# Side-chain swaps in an antibody Fv designed against ribosomal protein eL31

The starting design is an antibody Fv modelled against large ribosomal subunit protein eL31 from a Candidatus Bathyarchaeota archaeon.

Target: MSESNEILLSINLTRVKNVPVPDRREVAIRKIREKASKMFKGKNVIISNELNDYIHSNPRRILKGCLKIKAIVEEDEVLLKLP

Starting design: VH: EVQLVESGGGLVQPGGSLRLSCAASGFTVNDRRIHWVRQAPGKGLEWVASIFPYKGKTSYADSVKGRFTISADTSKNTAYLQMNSLRAEDTAVYYCARLAPGGIKVPGGTLPGFSYWGQGTLVTVSS VL: DIQMTQSPSSLSASVGDRVTITCRASQSIDDRLAWYQQKPGKAPKLLIYSASTLQSGVPSRFSGSRSGTDFTLTISSLQPEDFATYYCQQLRNGVATFGQGTKVEIK

Co-folded model of the target and the binder:
Amino acid sequence: MSESNEILLSINLTRVKNVPVPDRREVAIRKIREKASKMFKGKNVIISNELNDYIHSNPRRILKGCLKIKAIVEEDEVLLKLP
Amino acid sequence: EVQLVESGGGLVQPGGSLRLSCAASGFTVNDRRIHWVRQAPGKGLEWVASIFPYKGKTSYADSVKGRFTISADTSKNTAYLQMNSLRAEDTAVYYCARLAPGGIKVPGGTLPGFSYWGQGTLVTVSS
Amino acid sequence: DIQMTQSPSSLSASVGDRVTITCRASQSIDDRLAWYQQKPGKAPKLLIYSASTLQSGVPSRFSGSRSGTDFTLTISSLQPEDFATYYCQQLRNGVATFGQGTKVEIK
């Protein structure tokens, strides 16, 4: 952990397996955004390009358990990145 | 360790231009909001501008709007303040700064302050 | 625009004194207020953020409090190294505003 305001999150995406395959990437993104919005109230959640690409390019891999995400907390934003 | 180093200050005539640099180490500039704060000799602190490079979001104090441009270069991990149409009242020590550590456990939507500052670079605007 | 009115502009005190500095915000800023110490020729040093949270490495004689839009920095027992200028600051939507500063001088 490089700084005290960088947070490692573990997000459970197992319920996405219950969603039809074509919709799983969008639902995964929505689940991630929803959890971050709850954890970081009042902050605009930004999903990084690399995290978004990871989810869209690897739909089967993200469903194999909890997804690890790094959260960078700013004044009015939280940026979500791969660790 | 997080470090910020300003450079590019100097003497310039009114109406002239300077570009200040804020070289960062210990973190990725693209991921963080960088602020410029200045202090005229014998005066208090005045916020100047900020950039959140990831979103390209910039903000400026009214006193510098239209004359100053804040930017960042991710490949050099550096933020810049381009200062044009300089006036005598722009004479100051210019600091770059970044927010203090905070986190998820800060109650009530609280906000960290600036814990990382450079040493400052002096800009003198005089004839 | 949010204005920060800081008082007093200066004060004289002796080592061991209790010192109180106040800032008033022109509108609600919740607890989004920080306090800084600055010595001549040096960059400001963060003391308190989120109105009352002590920054790491700052002595416990410093404390901050909030009552509505009124914020207070207290130094419980002034030390020789505490003679400096103090600023309050708010930050919202990427825009910061500093108070005018309070110079604490030796009596």

All structures and binding changes here are computed predictions, not measurements. Numbering is sequential along each chain; binder residues are marked VH or VL, and unmarked residues belong to the target.

The Fv sits on a largely acidic surface. VH Arg32, VH Arg33, VH Arg98 and VL Arg32 form salt bridges among target Glu3, Glu74, Asp76 and Glu77. Alongside, VH Asp31, VH Phe52 and VH Tyr54 cover a strand patch that includes Ile46, Ile72 and Leu79. Each variant is compared with its parent, the best design so far.

## 1. VH tyrosine 54 to tryptophan

In CDR-H2, this tyrosine rests against Ile46, Ser48 and Leu79 and hydrogen-bonds to the Asn49 backbone. The swap yields a binder predicted to grip far less firmly than the parent. No reliable pose emerges; the larger ring may fit poorly, and it lacks the hydroxyl.

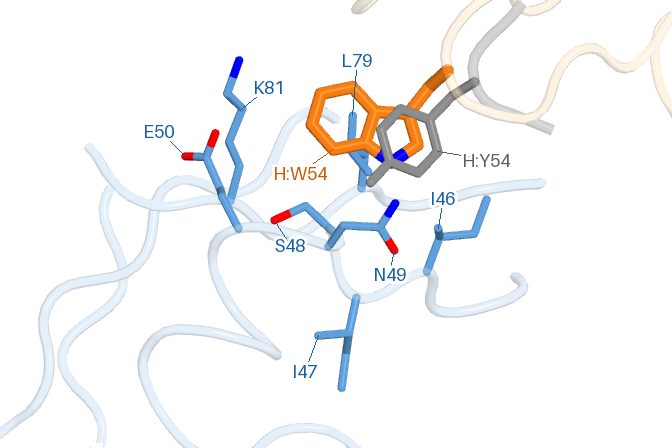
VH tyrosine 54 (gray) to tryptophan (orange), with target Ile46, Asn49 and Leu79 in blue. Only one of the repeated predictions is pictured each time, with dashes for its possible hydrogen bonds; the discussion ignores those that don't recur across predictions.

## 2. VH tyrosine 54 to lysine

Lysine replaces the same ring over Ile46 and Leu79. The prediction classes this variant as strongly affinity-reducing. Its placement is also uncertain, but the two swaps together suggest that the patch suits tyrosine's particular size and hydrogen bonding.

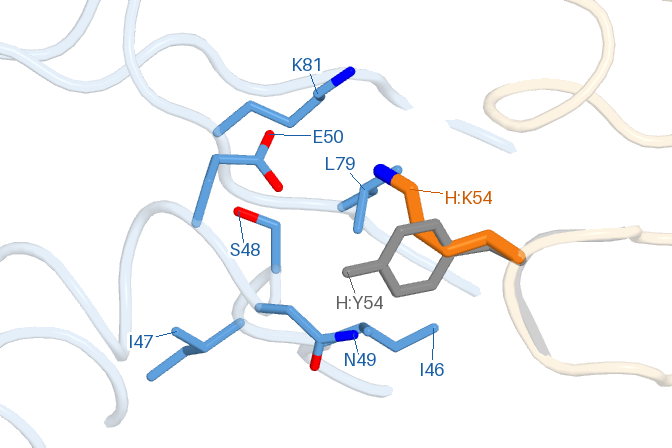
VH tyrosine 54 to lysine, overlaid on the parent's pose, with target Ile46, Asn49 and Leu79.

## 3. VH arginine 32 to histidine

This CDR-H1 arginine pairs with Glu3 and Glu74, hydrogen-bonds to Asn5 and the Val73 backbone, and touches Ile72. When histidine is introduced, predicted binding declines. Histidine keeps the Ile72 contact and hydrogen-bonds to Glu6 and Glu74, but a shorter, mostly neutral side chain probably cannot make up for the salt bridges.

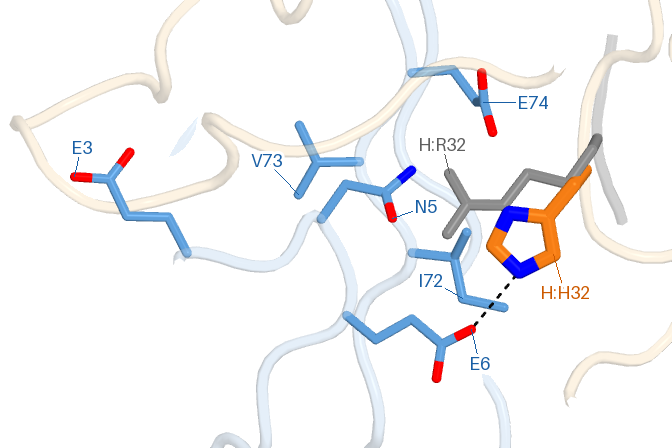
VH arginine 32 to histidine, with target Glu3, Glu6, Ile72 and Glu74.

## 4. VH glycine 113 to valine

This CDR-H3 glycine has no consistent target contact. With valine, computed affinity shows an improvement, and the variant becomes the parent. Valine only grazes Ser4 and Asn5, but the pose shifts: VH Pro101 meets Glu75, VH Ile104 meets Val73 and VH Phe114 meets Ser4, while VH Leu99 and VH Leu111 leave Glu75. The benefit may be indirect, through a less flexible loop that seats differently.

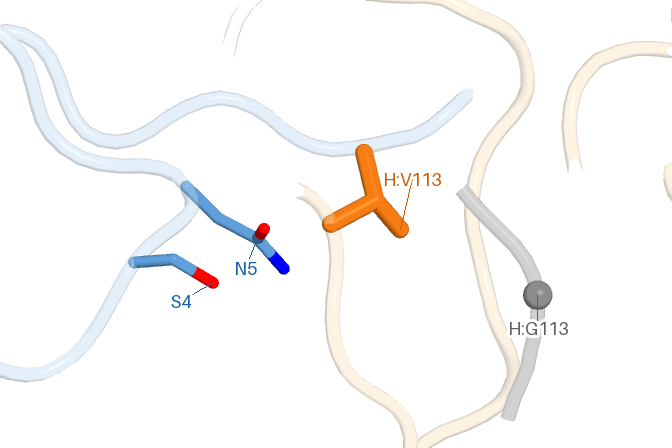
VH glycine 113 to valine, with the earlier binder overlaid on the new pose beside target Ser4 and Asn5.

## 5. VH glycine 102 to tyrosine

The binder is altered at a CDR-H3 glycine whose backbone hydrogen-bonds to Glu75. Its modelled grip is thereby greatly loosened. The complex cannot be placed with confidence; the loop may need glycine's backbone freedom or have no room for a ring.

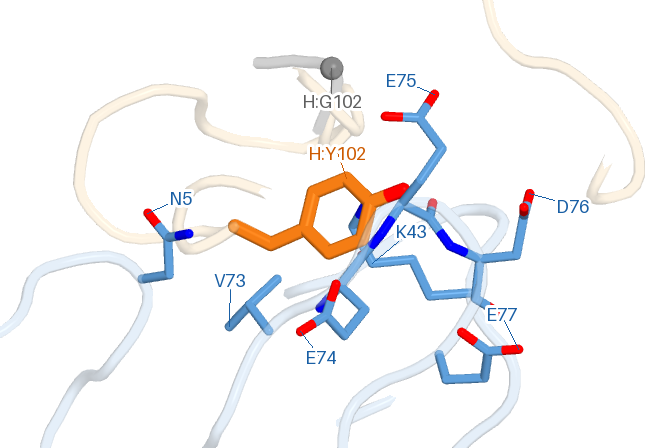
VH glycine 102 to tyrosine, overlaid on the parent's pose, with target Lys43, Glu74 and Glu75.

## 6. VH threonine 28 to lysine and VL glycine 94 to asparagine

The CDR-H1 threonine makes no lasting contact, while the CDR-L3 glycine bonds to Asp76 through its backbone. Together the swaps are expected to improve binding, and both are carried forward.

VL Asn94 keeps the backbone bond and adds packing and another hydrogen bond to Asp76. VH Arg32 gains a bond to Asn5 but loses its Glu74 salt bridge. VH Lys28 lies near the like-charged Lys81, although it could complement the wider acidic surface. Neither swap can be credited alone.

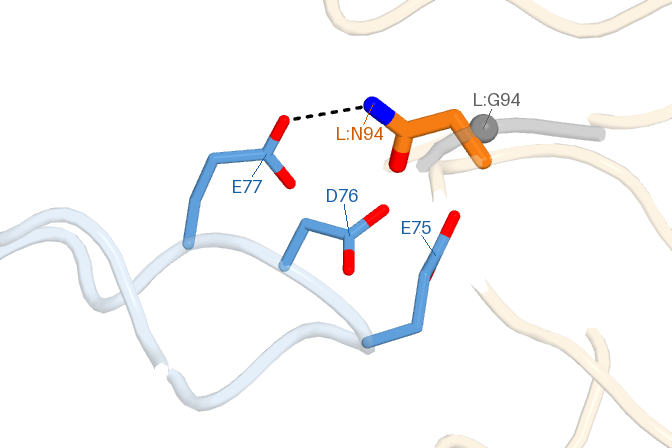
VL glycine 94 to asparagine, with target Glu75, Asp76 and Glu77.

## 7. VH arginine 33 to glycine

This CDR-H1 arginine forms salt bridges with Glu75 and Glu77 and holds Glu74 through packing and a backbone bond. Glycine yields a binder predicted to hold the target far less firmly. No dependable pose results, plausibly because the acidic cluster loses a countercharge.

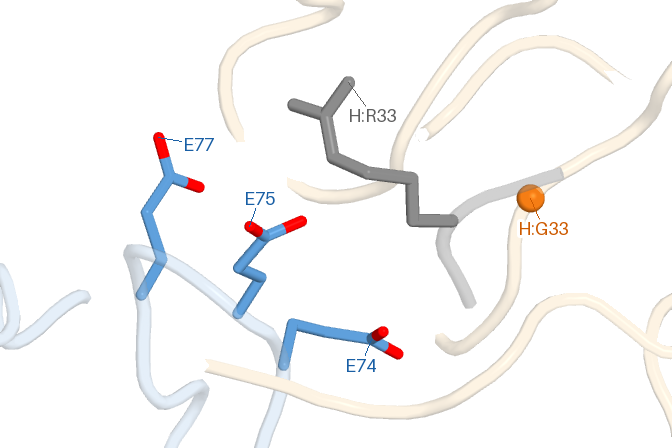
VH arginine 33 to glycine, with target Glu74, Glu75 and Glu77.

## 8. VH arginine 98 to serine

At the base of CDR-H3, this arginine pairs with Glu3. The serine variant is classed as sharply affinity-reducing in the prediction. Its pose is unresolved. Serine lacks both the charge to pair with glutamate and the bulk that may support the loop.

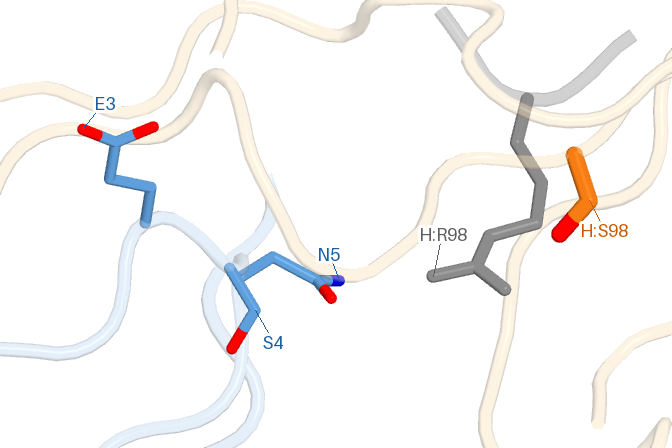
VH arginine 98 to serine, with target Glu3, Ser4 and Asn5.

## 9. VH arginine 32 to leucine

In the current parent, this arginine pairs with Glu3 and Glu6, bonds to Asn5 and the Ser4 backbone, and lies against Ile72. When leucine is introduced, predicted binding declines steeply. Leucine merely brushes Ile72 and Glu74, and VH Phe52 and VH Pro101 lose some packing. As with histidine, the missing charge and reach are the likely cause.

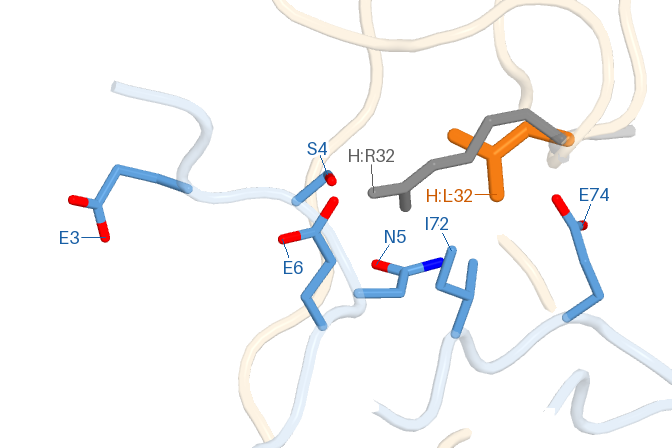
VH arginine 32 to leucine, with target Glu3, Glu6 and Ile72.

## 10. VH valine 113 to phenylalanine and VL leucine 91 to serine

The valine lightly touches Ser4 and Asn5, and the CDR-L3 leucine lies against Glu75. Computed affinity shows little departure from the parent, which is retained. VH Phe113 rests on Asn5, and VL Ser91 and the VL Arg92 backbone bond to Glu75. However, VH Arg32 and VH Arg98 lose their Glu3 salt bridges, and VL Asn93 its Asp76 bond. Gains and losses may cancel.

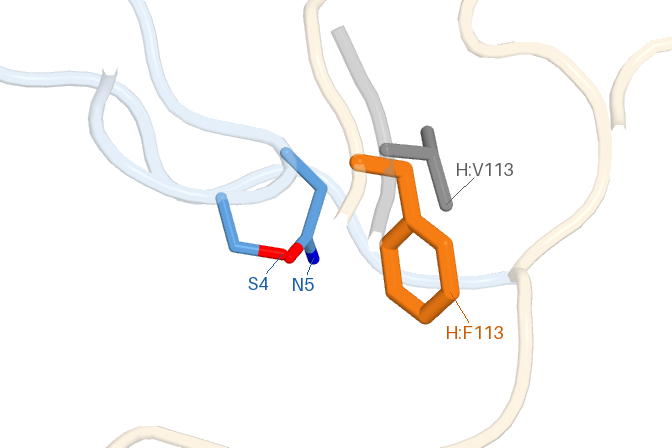
VH valine 113 to phenylalanine, with target Ser4 and Asn5.

## 11. VH arginine 98 to lysine and VH proline 107 to glycine

CDR-H3 is altered at the arginine paired with Glu3 and at a proline that skims Met39. The predicted grip is thereby loosened. VH Lys98 pairs with Glu74 instead, and VH Gly107 makes no stable contact. The redirected charge, a more flexible loop or both could be responsible.

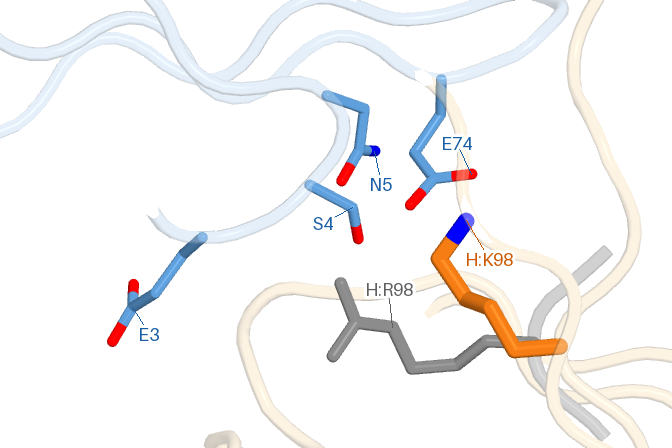
VH arginine 98 to lysine, with target Glu3 and Glu74.

## 12. VH tyrosine 116 to asparagine

This tyrosine ends CDR-H3 and makes only glancing contact with Glu3 and Ser4. The swap is expected to weaken binding greatly. Asparagine does not engage the target, VH Arg32 loses its Asn5 bond, and VH Arg33 and VH Pro101 lose packing against Glu74. The tyrosine's own contacts do not explain so large an effect; it may brace neighboring loops.

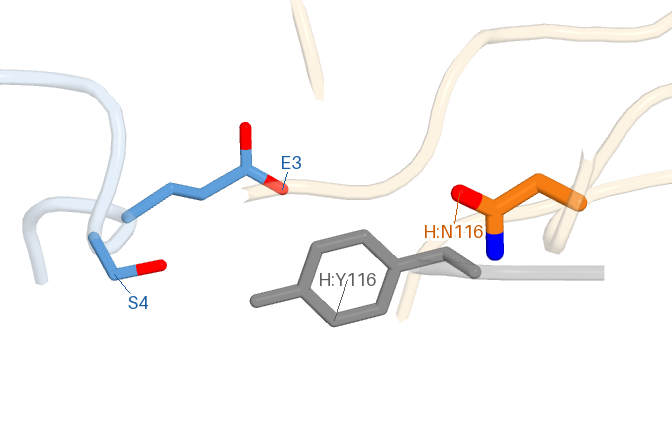
VH tyrosine 116 to asparagine, with target Glu3 and Ser4.

## 13. VH arginine 33 to lysine

The arginine engages Glu74 and pairs with Glu75 and Glu77. Lysine yields a binder predicted to grip more firmly, which becomes the parent. It keeps both salt bridges and lies against Glu74 and now Glu75, although the backbone bond to Glu74 goes, as do contacts from VH Phe52 to Leu79 and VH Gly102 to Lys43. Given the glycine result, positive charge seems important here, and the slimmer lysine may fit more closely.

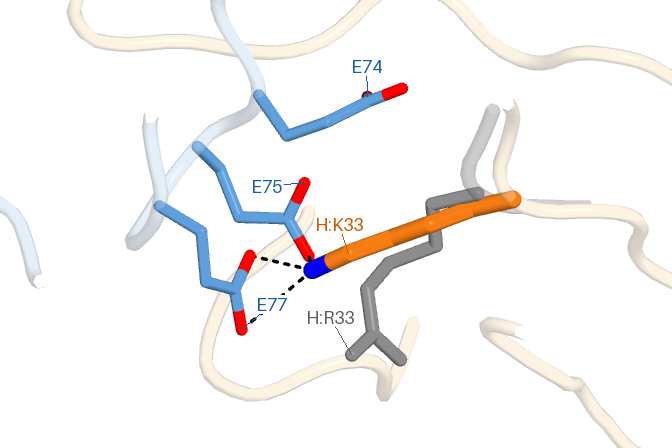
VH arginine 33 to lysine, with target Glu74, Glu75 and Glu77.

## 14. VH aspartate 31 to tyrosine

This CDR-H1 aspartate sits against Ile72, Leu79 and Lys81, forming a salt bridge with the lysine. The variant's predicted class is strongly affinity-reducing. Tyrosine keeps the packing and bonds to Glu50, but the salt bridge disappears and VH Phe52 leaves Ile46 and Glu77. Lost charge pairing and disruption by the larger ring probably both contribute.

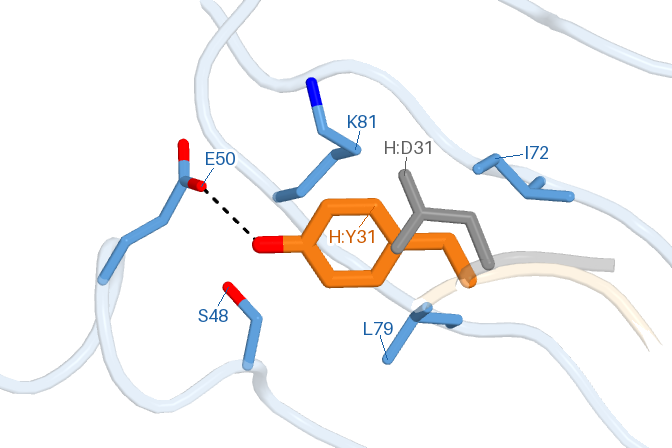
VH aspartate 31 to tyrosine, with target Glu50, Ile72, Leu79 and Lys81.

## 15. VH phenylalanine 114 to aspartate and VL asparagine 94 to glycine

The CDR-H3 phenylalanine meets Ser4 through packing and a backbone bond, while the asparagine now makes only a backbone bond to Glu75. When both swaps are introduced, predicted binding holds roughly steady, and neither is kept. Both backbone bonds survive, which may explain the tolerance. New packing of VH Val113 against Asn5 and VH Tyr116 against Ser4 may offset the missing ring.

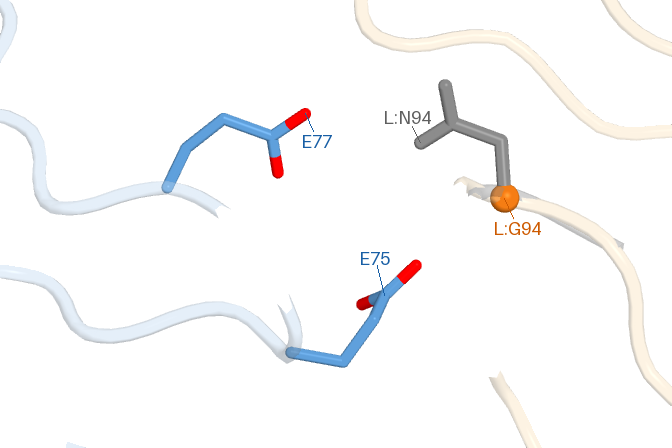
VL asparagine 94 to glycine, with target Glu75 and Glu77.

## 16. VH valine 113 to tyrosine

The parent's valine just reaches Ser4 and Asn5. With tyrosine, computed affinity shows a decline. The ring settles on Asn5, but VH Pro101 loses Asn5 and Glu74, and VH Val106 loses Met39. Like phenylalanine in variant 10, it appears to gain local contact at a cost elsewhere.

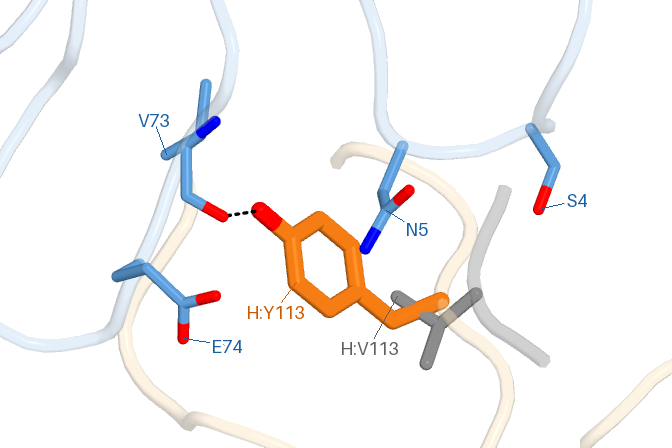
VH valine 113 to tyrosine, with target Ser4, Asn5 and Glu74.

## The final design and what the target favors

The best design is variant 13, predicted to bind far better than the start. It carries VH threonine 28 to lysine, VH arginine 33 to lysine, VH glycine 113 to valine and VL glycine 94 to asparagine.

Final design: VH: EVQLVESGGGLVQPGGSLRLSCAASGFKVNDRKIHWVRQAPGKGLEWVASIFPYKGKTSYADSVKGRFTISADTSKNTAYLQMNSLRAEDTAVYYCARLAPGGIKVPGGTLPVFSYWGQGTLVTVSS VL: DIQMTQSPSSLSASVGDRVTITCRASQSIDDRLAWYQQKPGKAPKLLIYSASTLQSGVPSRFSGSRSGTDFTLTISSLQPEDFATYYCQQLRNNVATFGQGTKVEIK

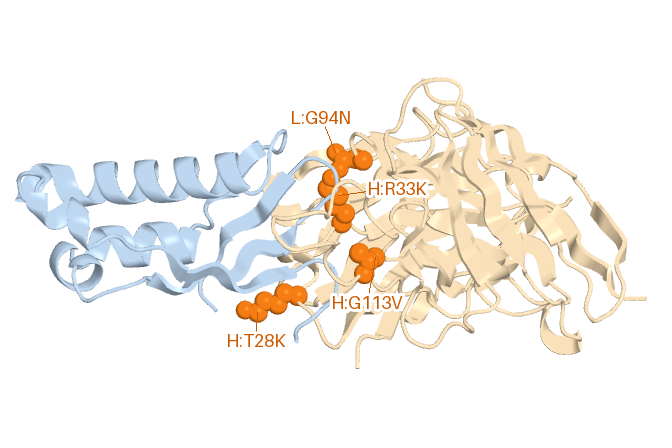
The final complex, with the target pale blue, the binder pale orange and the changed side chains as orange spheres.

The predictions favor long, positive side chains facing the target's acidic stretches: VH Arg32 and VH Arg98 toward Glu3 through Glu6, and VH Lys33 at Glu75 and Glu77. Arginine and lysine are not equivalent, and lysine is preferred at VH 33. The neighboring patch has different preferences, with acidic VH Asp31 opposite Lys81 and VH Tyr54 over Ile46 and Leu79.

In CDR-H3, the predictions favor VH Gly102, the modestly sized VH Val113 and VH Tyr116, probably for loop shape more than direct contact. VH 114 and VL 94 bond through their backbones and appear more tolerant, at least when changed together. The swaps to avoid are those that remove a paired charge, put tryptophan or lysine at VH 54, put tyrosine at VH 102 or VH 113, or take the ring from VH 116.